Scientist: The target is a DUF971 family protein from Oxalobacteraceae: MTPLSIEHDADAAHMIIYWPDALMQRLDTGLLRRSCRCADCASRARAGQVPSSGAGLRLMRIVPVGSYGVQLVFSDGHERGIYPWPYLRGL

The starting nanobody, numbered sequentially along its chain, is: QLQLVESGGGLVQAGGSLRLSCTASGFTATMGWFRQGPGKEREFVASIISYRGTTYYADSVKGRFTISRDNAKNTLYLQMNSLKSEDTAVYYCAASAYRRRSGVVRASDYDYWGKGTRVTVSS

Here is the predicted structure of the unmutated complex.
Amino acid sequence: MTPLSIEHDADAAHMIIYWPDALMQRLDTGLLRRSCRCADCASRARAGQVPSSGAGLRLMRIVPVGSYGVQLVFSDGHERGIYPWPYLRGL
Amino acid sequence: QLQLVESGGGLVQAGGSLRLSCTASGFTATMGWFRQGPGKEREFVASIISYRGTTYYADSVKGRFTISRDNAKNTLYLQMNSLKSEDTAVYYCAASAYRRRSGVVRASDYDYWGKGTRVTVSS
């Protein structure tokens, strides 16, 4: 299921996804950052590292990955996470 | 990365019609058309928000141009009727993966741009 729209502002600590079934989903930036499944984040989790807090974290860019999902770029420099639509929907 | 490919430009007589198309290679929340005439700055033409289909038009094209989108084909259209010589420009497709509170009529509201398609209106 592909979203109808995404809303985001640079000073907001969340993004909002509007789904075809009328669900309006609010996803906090901190939650998104902690939910990253890129190789680096997976490696840190396997090493027992606790994710940093989301205090002051901003979502800088939302980059489409075809029709599959988005790449999210965070203010801490982390940018390698790909978030498929089904994954985002389940958060 | 998101790519936008415009088509449909060409030479047309004043009073004529032309339809521009723009196909996006991925998800977009907002799309729009801008144009740049000879020796002029790029200016807003029209935009559409995918969620509700809400449209916005520059005053200079209101009533003559119609923006629309086929969500299934991920394709944006601009129907241009009653063309005037002042409509001569390179027309650019623009898109963003998300909608900003600031709006949808400024070039800074868009992160992705096509290479443009030329429209020439002869008198």

All structures and binding effects here are predictions and may be mistaken.

What does R101I/Y112H do? Binder R101 packs against target D9, with a salt bridge and a backbone hydrogen bond, while binder Y112 rests on target P64.

Colleague: The pair is predicted to be very harmful. The variant has no reliable bound pose. Losing the charge pairing with D9 may contribute, but either mutation could be responsible.

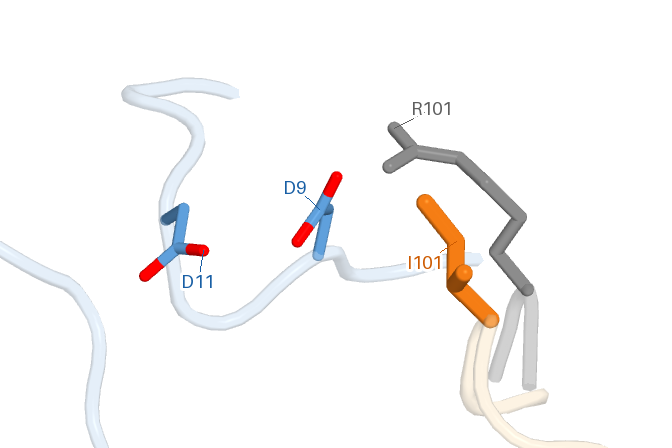
R101I beside target D9 and D11, with the old side chain gray, the new one orange and target residues blue. Only one of the repeated predictions is pictured each time, with dashes for its possible hydrogen bonds; the text goes by what most predictions agree on, which may be fewer bonds.

Scientist: What about G26Q? That glycine only grazes target G66 and S67.

Colleague: It is predicted to impair binding, and the nanobody's placement becomes uncertain. Perhaps this spot needs glycine's small size or backbone freedom.

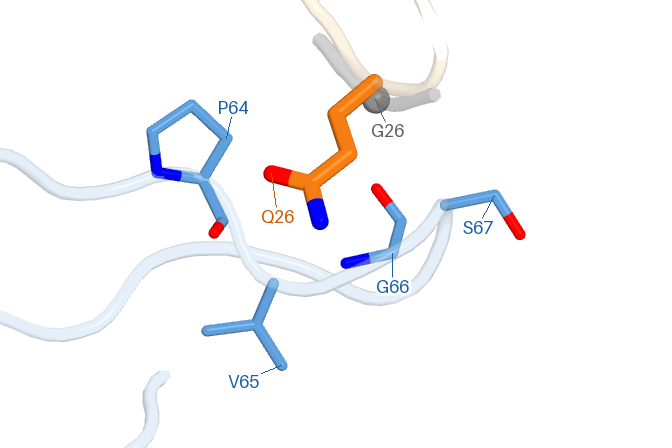
G26Q near target P64, V65, G66 and S67.

Scientist: And Y51V/R99G? Binder Y51 lies against target L4, S5 and Y18. Binder R99 packs and forms a salt bridge with target E7, and its backbone hydrogen-bonds to those of target I6 and H8.

Colleague: That is computed to be strongly unfavorable, with no dependable pose. Valine offers less packing surface and glycine may loosen the paired backbone, though their effects can't be separated.

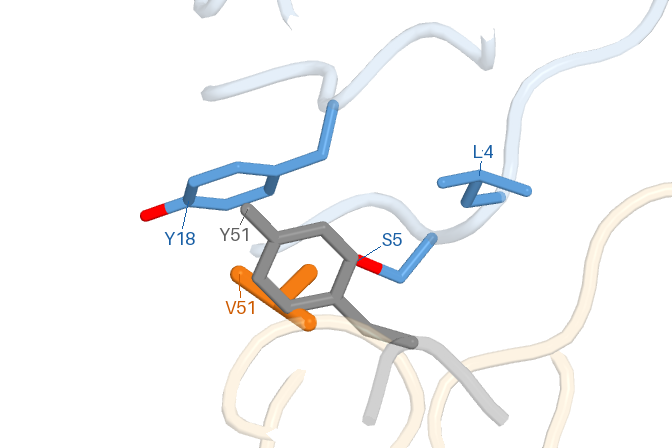
Y51V with target L4, S5 and Y18.

Scientist: Binder A97 sits against target I62 and P64. How does A97M fare?

Colleague: It is predicted to be highly deleterious. No convincing complex emerges, possibly because methionine is too long for the space beside that target strand.

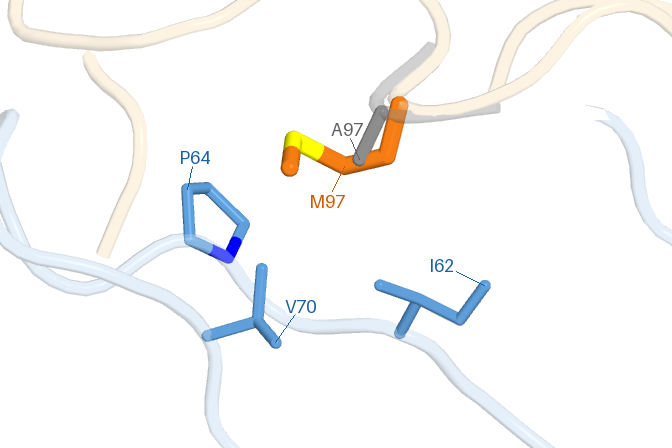
A97M with target I62, P64 and V70.

Scientist: What about S50V, where the serine just brushes target L4?

Colleague: It is predicted to improve binding and becomes the current lead. V50 makes no lasting target contact, and binder Y51 loses its packing on target Y18, so the contacts don't explain the gain.

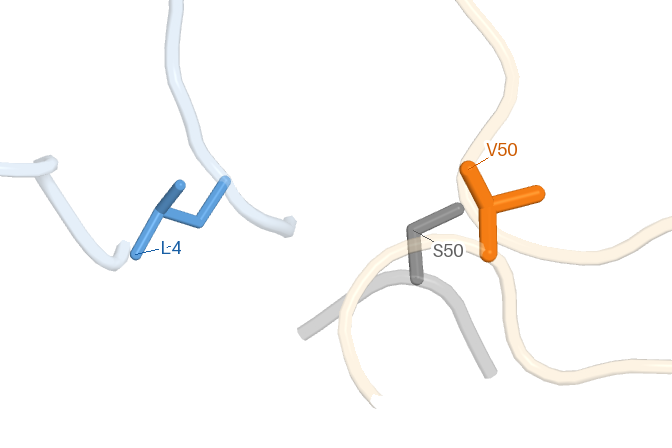
S50V beside target L4.

Scientist: And F27S/R100E? Binder F27 nestles among target P3, S5, I6 and W85, with a backbone-to-backbone hydrogen bond to G66. Binder R100 skims target H8 and D9.

Colleague: This variant is predicted to impair binding severely relative to the current lead, and it can't be placed reliably. Removing the ring probably empties a largely hydrophobic patch, while glutamate might also repel D9.

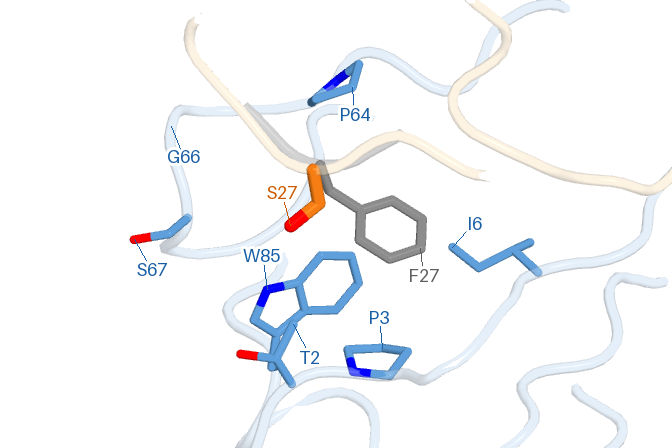
F27S, overlaid on the earlier design's pose, with target P3, I6, G66 and W85.

Scientist: What happens with G26Y/A97P? In the current lead, G26 lightly touches target P64 and G66, and A97 meets target I62 and P64.

Colleague: The combination is computed to be very unfavorable. Y26 packs against G66, and binder R99 gains packing on target E7. However, P97 keeps only P64, and binder F27 loses target W85. Those hydrophobic losses may outweigh the gains.

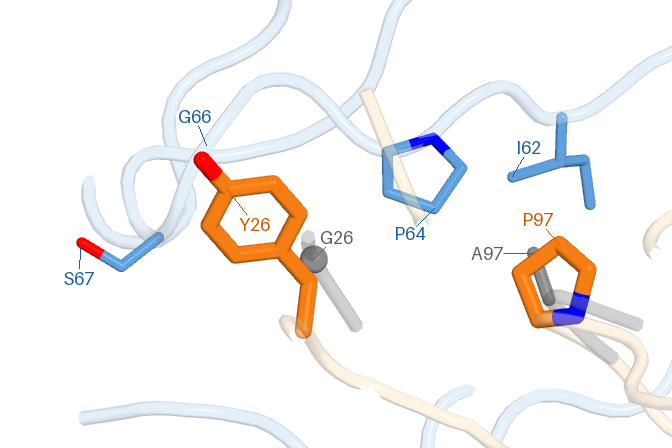
A97P and G26Y with target I62, P64, G66 and S67.

Scientist: And F27N alone, replacing the ring that contacts target P3, S5, I6 and W85?

Colleague: It is predicted to be very harmful, leaving no trustworthy pose. This isolates position 27. Asparagine could in principle keep the backbone bond to target G66, so the large nonpolar side chain is probably what matters.

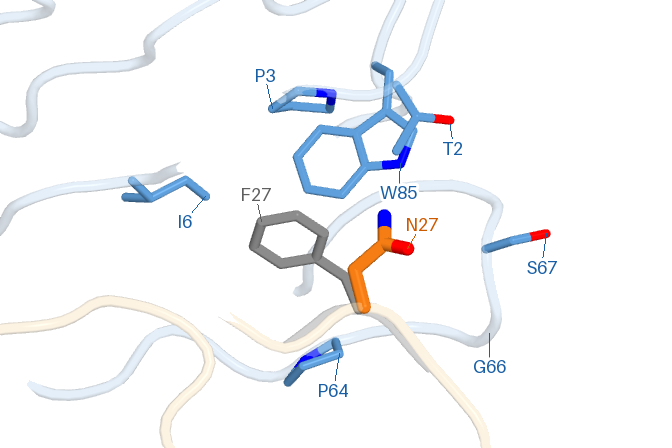
F27N, overlaid on the earlier design's pose, with target P3, I6, G66 and W85.

Scientist: What about A29S/V50T? Binder A29 grazes target S5 and I6, and V50 has no stable partner on the target.

Colleague: Together they are predicted to be beneficial, and both join the current lead. S29 packs against S5 and hydrogen-bonds to the I6 backbone, while T50 brushes target L4. Binder Y51 regains target Y18, though binder L2 loses its contact with target P64. A small hydroxyl reaching the strand's backbone is a plausible reason, but neither mutation is isolated.

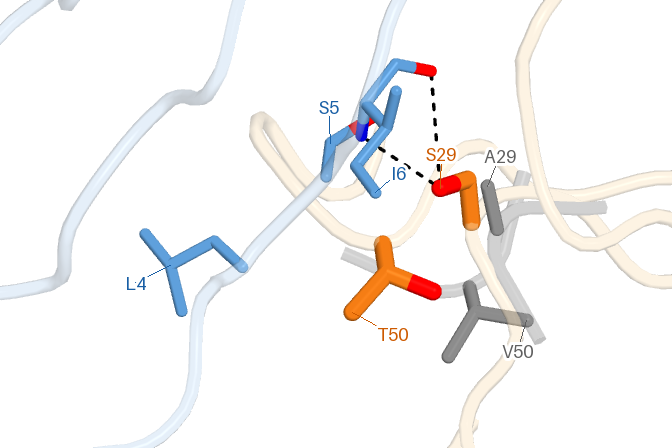
A29S and V50T with target L4, S5 and I6.

Scientist: How does G26A/Y98H do? G26 is marginally in touch with target G66 and S67, while binder Y98 lies across target I6, H8 and I62.

Colleague: It is predicted to be strongly deleterious, with no clear binding arrangement. The smaller, more polar histidine may cover the isoleucines poorly, and losing the glycine could also hurt, as G26Q suggests.

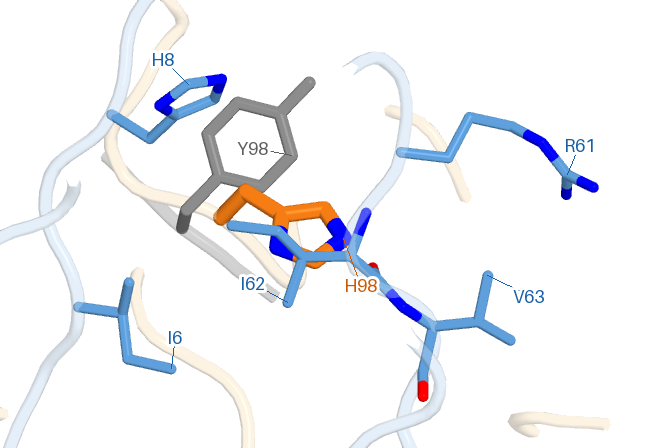
Y98H, overlaid on the earlier design's pose, with target I6, H8 and I62.

Scientist: And T50V/Y112L? T50 only just reaches target L4, and Y112 leans on target P64.

Colleague: That is computed to be unfavorable. Neither new residue holds a target contact. Binder L2 picks up P64, but F27 loses its bond to target G66, S29 its packing on target S5, and Y51 its packing on target Y18. Valine at 50 was favored over serine, so the cost may lie in losing the Y112 ring, or threonine may suit this background better still.

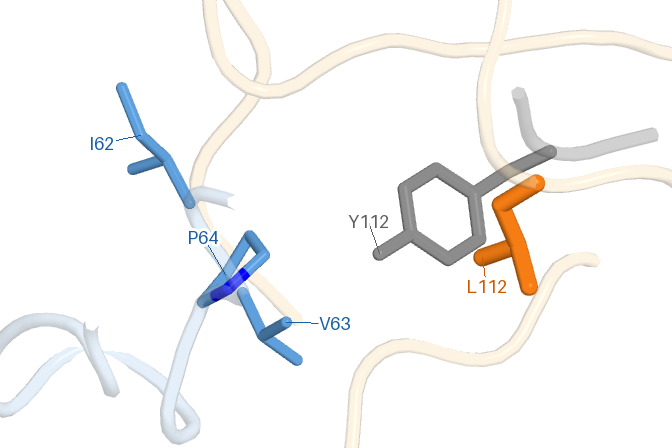
Y112L with target I62, V63 and P64.

Scientist: What about S29M/Y51F? S29 contacts target S5 and bonds to the I6 backbone, and Y51 covers target L4, S5 and Y18.

Colleague: The pair is predicted to impair binding greatly, and the pose is unresolved. Methionine may crowd the strand and can't make serine's hydrogen bond, although the missing tyrosine hydroxyl could matter too.

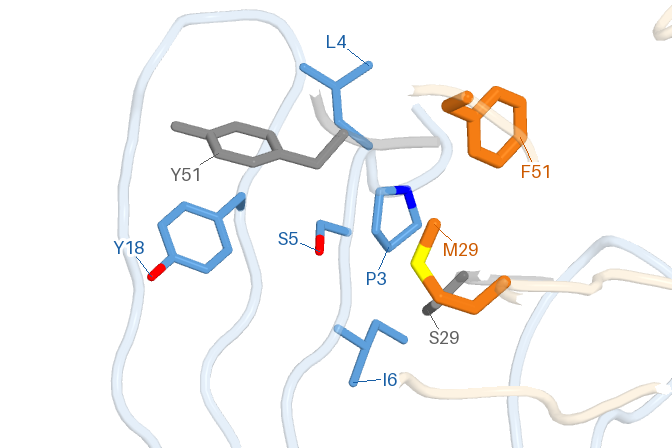
S29M and Y51F with target L4, S5, I6 and Y18.

Scientist: And T30V/R99T? Binder T30 has no persistent target contact. R99 pairs with the backbone of target I6 and H8, and its side chain packs and forms a salt bridge with E7.

Colleague: This variant is predicted to be helpful and becomes the current lead. V30 still makes no steady contact, and T99 keeps the backbone pairing while giving up E7. Binder S29 and Y51 gain backbone hydrogen bonds to target S5, though Y51 stops packing there, and T50 settles against target L4. The salt bridge thus seems dispensable. Threonine's branched side chain may favor an extended strand, but V30 could share the credit.

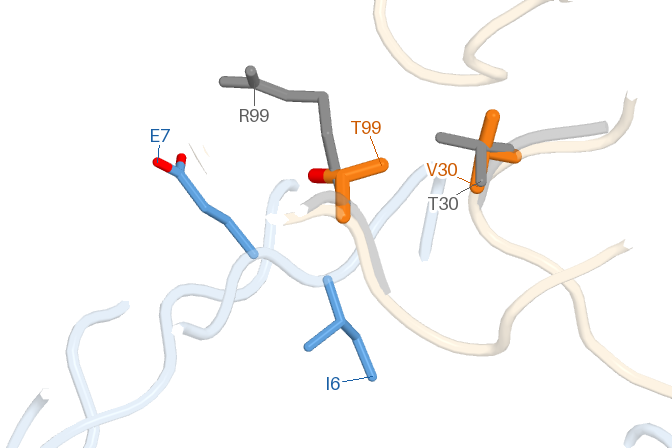
R99T and T30V with target I6 and E7.

Scientist: What does Y51S/A97S do? Y51 now rests on target L4 and Y18 and bonds to S5, while A97 still meets target I62 and P64.

Colleague: It is predicted to be harmful. S51 retains L4 and hydrogen-bonds to S5, but loses Y18. S97 retains P64 and trades packing on I62 for a bond to its backbone. Binder S29 also loses its backbone bond to S5. The polar contacts apparently don't repay the lost packing.

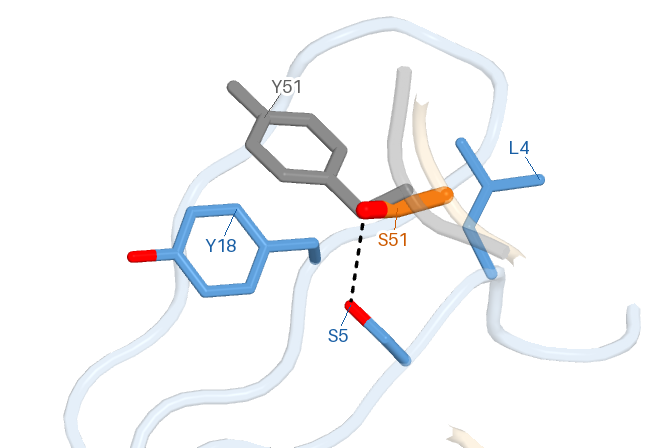
Y51S with target L4, S5 and Y18.

Scientist: And R100Y? The arginine makes only glancing contact with target H8 and D9.

Colleague: It is computed to be highly unfavorable. Tyrosine skims the same residues plus target A10, so the contacts offer little explanation. Losing positive charge near D9 is one possibility.

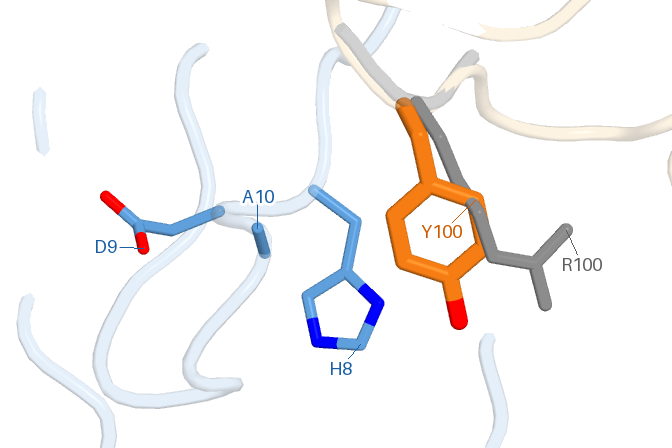
R100Y with target H8, D9 and A10.

Scientist: What about T99P, where the threonine's backbone pairs with target I6 and H8?

Colleague: Proline is predicted to be very deleterious there. It loses those bonds and scarcely reaches either residue. Binder S29 and R101 lose their backbone bonds to target S5 and D9, respectively, and T50 stops packing against target L4. Proline lacks an amide hydrogen and constrains the backbone, which probably unzips the pairing.

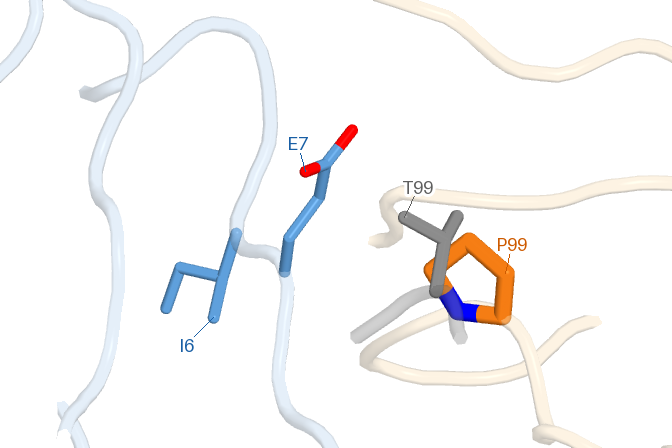
T99P with target I6 and E7.

Scientist: How about G26R/S29I? G26 grazes target G66 and S67. S29 packs against target S5 and hydrogen-bonds with both S5 and I6.

Colleague: That is predicted to impair binding sharply, and no credible pose results. Both positions may be too tight for bulky residues, and isoleucine has no hydroxyl to offer I6.

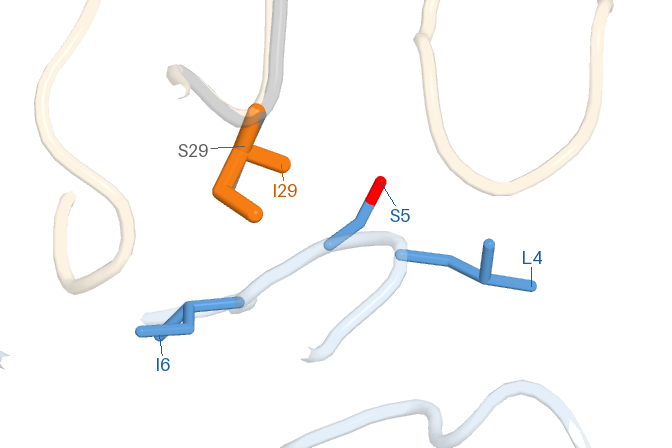
S29I, overlaid on the earlier design's pose, with target L4, S5 and I6.

Scientist: And T50E/A97F? T50 lies against target L4, and A97 against target I62 and P64.

Colleague: The variant is computed to be strongly unfavorable. E50 hardly reaches L4, while F97 spreads over target I6, I62, P64, V70 and W85. Meanwhile, binder F27 loses W85 and its bond to target G66, and S29 loses its backbone bond to target S5. The new ring may gain its contacts by displacing F27, and a charge beside leucine may add to the cost.

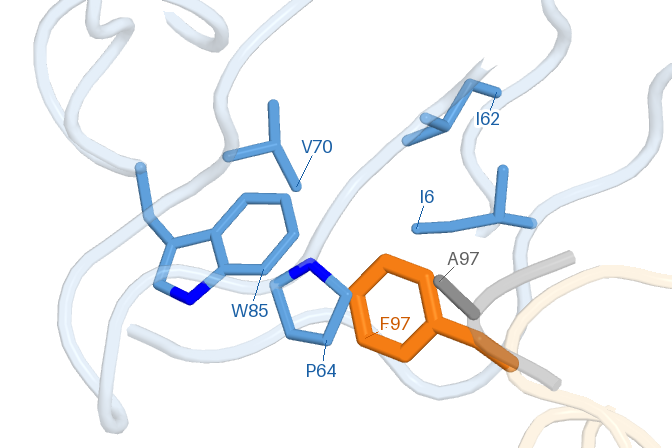
A97F with target I6, I62, P64, V70 and W85.

Scientist: Which design comes out best overall?

Colleague: The one carrying A29S/T30V/S50T/R99T relative to the start. It is predicted to bind far better than the starting nanobody, with a confidently modelled interface: QLQLVESGGGLVQAGGSLRLSCTASGFTSVMGWFRQGPGKEREFVASIITYRGTTYYADSVKGRFTISRDNAKNTLYLQMNSLKSEDTAVYYCAASAYTRRSGVVRASDYDYWGKGTRVTVSS

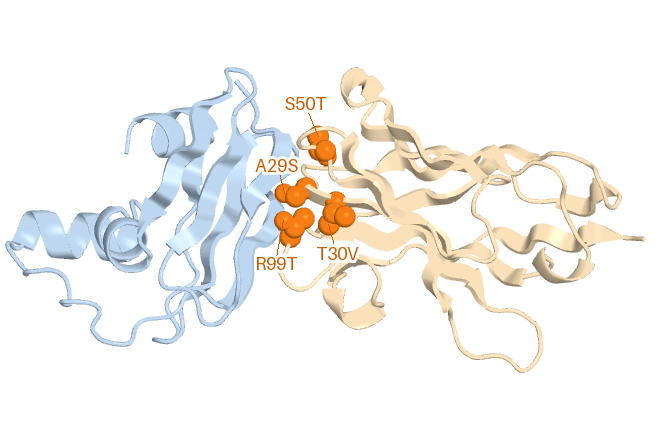
The final complex, with the target pale blue, the binder pale orange and side chains that differ from the start as orange spheres.

Scientist: So what does this target want from a binder?

Colleague: The predictions favor backbone pairing with target I6 and H8 through binder position 99, where threonine serves without a salt bridge. Around that pairing they favor aromatic packing: binder F27 on target P3, I6 and W85, Y98 on I6, H8 and I62, Y51 on L4 and Y18, and Y112 on P64. Of those, only F27 is tested alone.

They also favor small binder residues nearby: glycine at 26, alanine at 97, serine at 29 to bond with the target strand, and threonine at 50 against target L4. Arginines at 100 and 101 appear to suit the region around target D9.

They disfavor proline at 99, a small polar residue at 27, bulk at 26, 29 or 97, and loss of positive charge near D9. Extra contacts seem not to help when they disturb the existing packing and backbone bonds.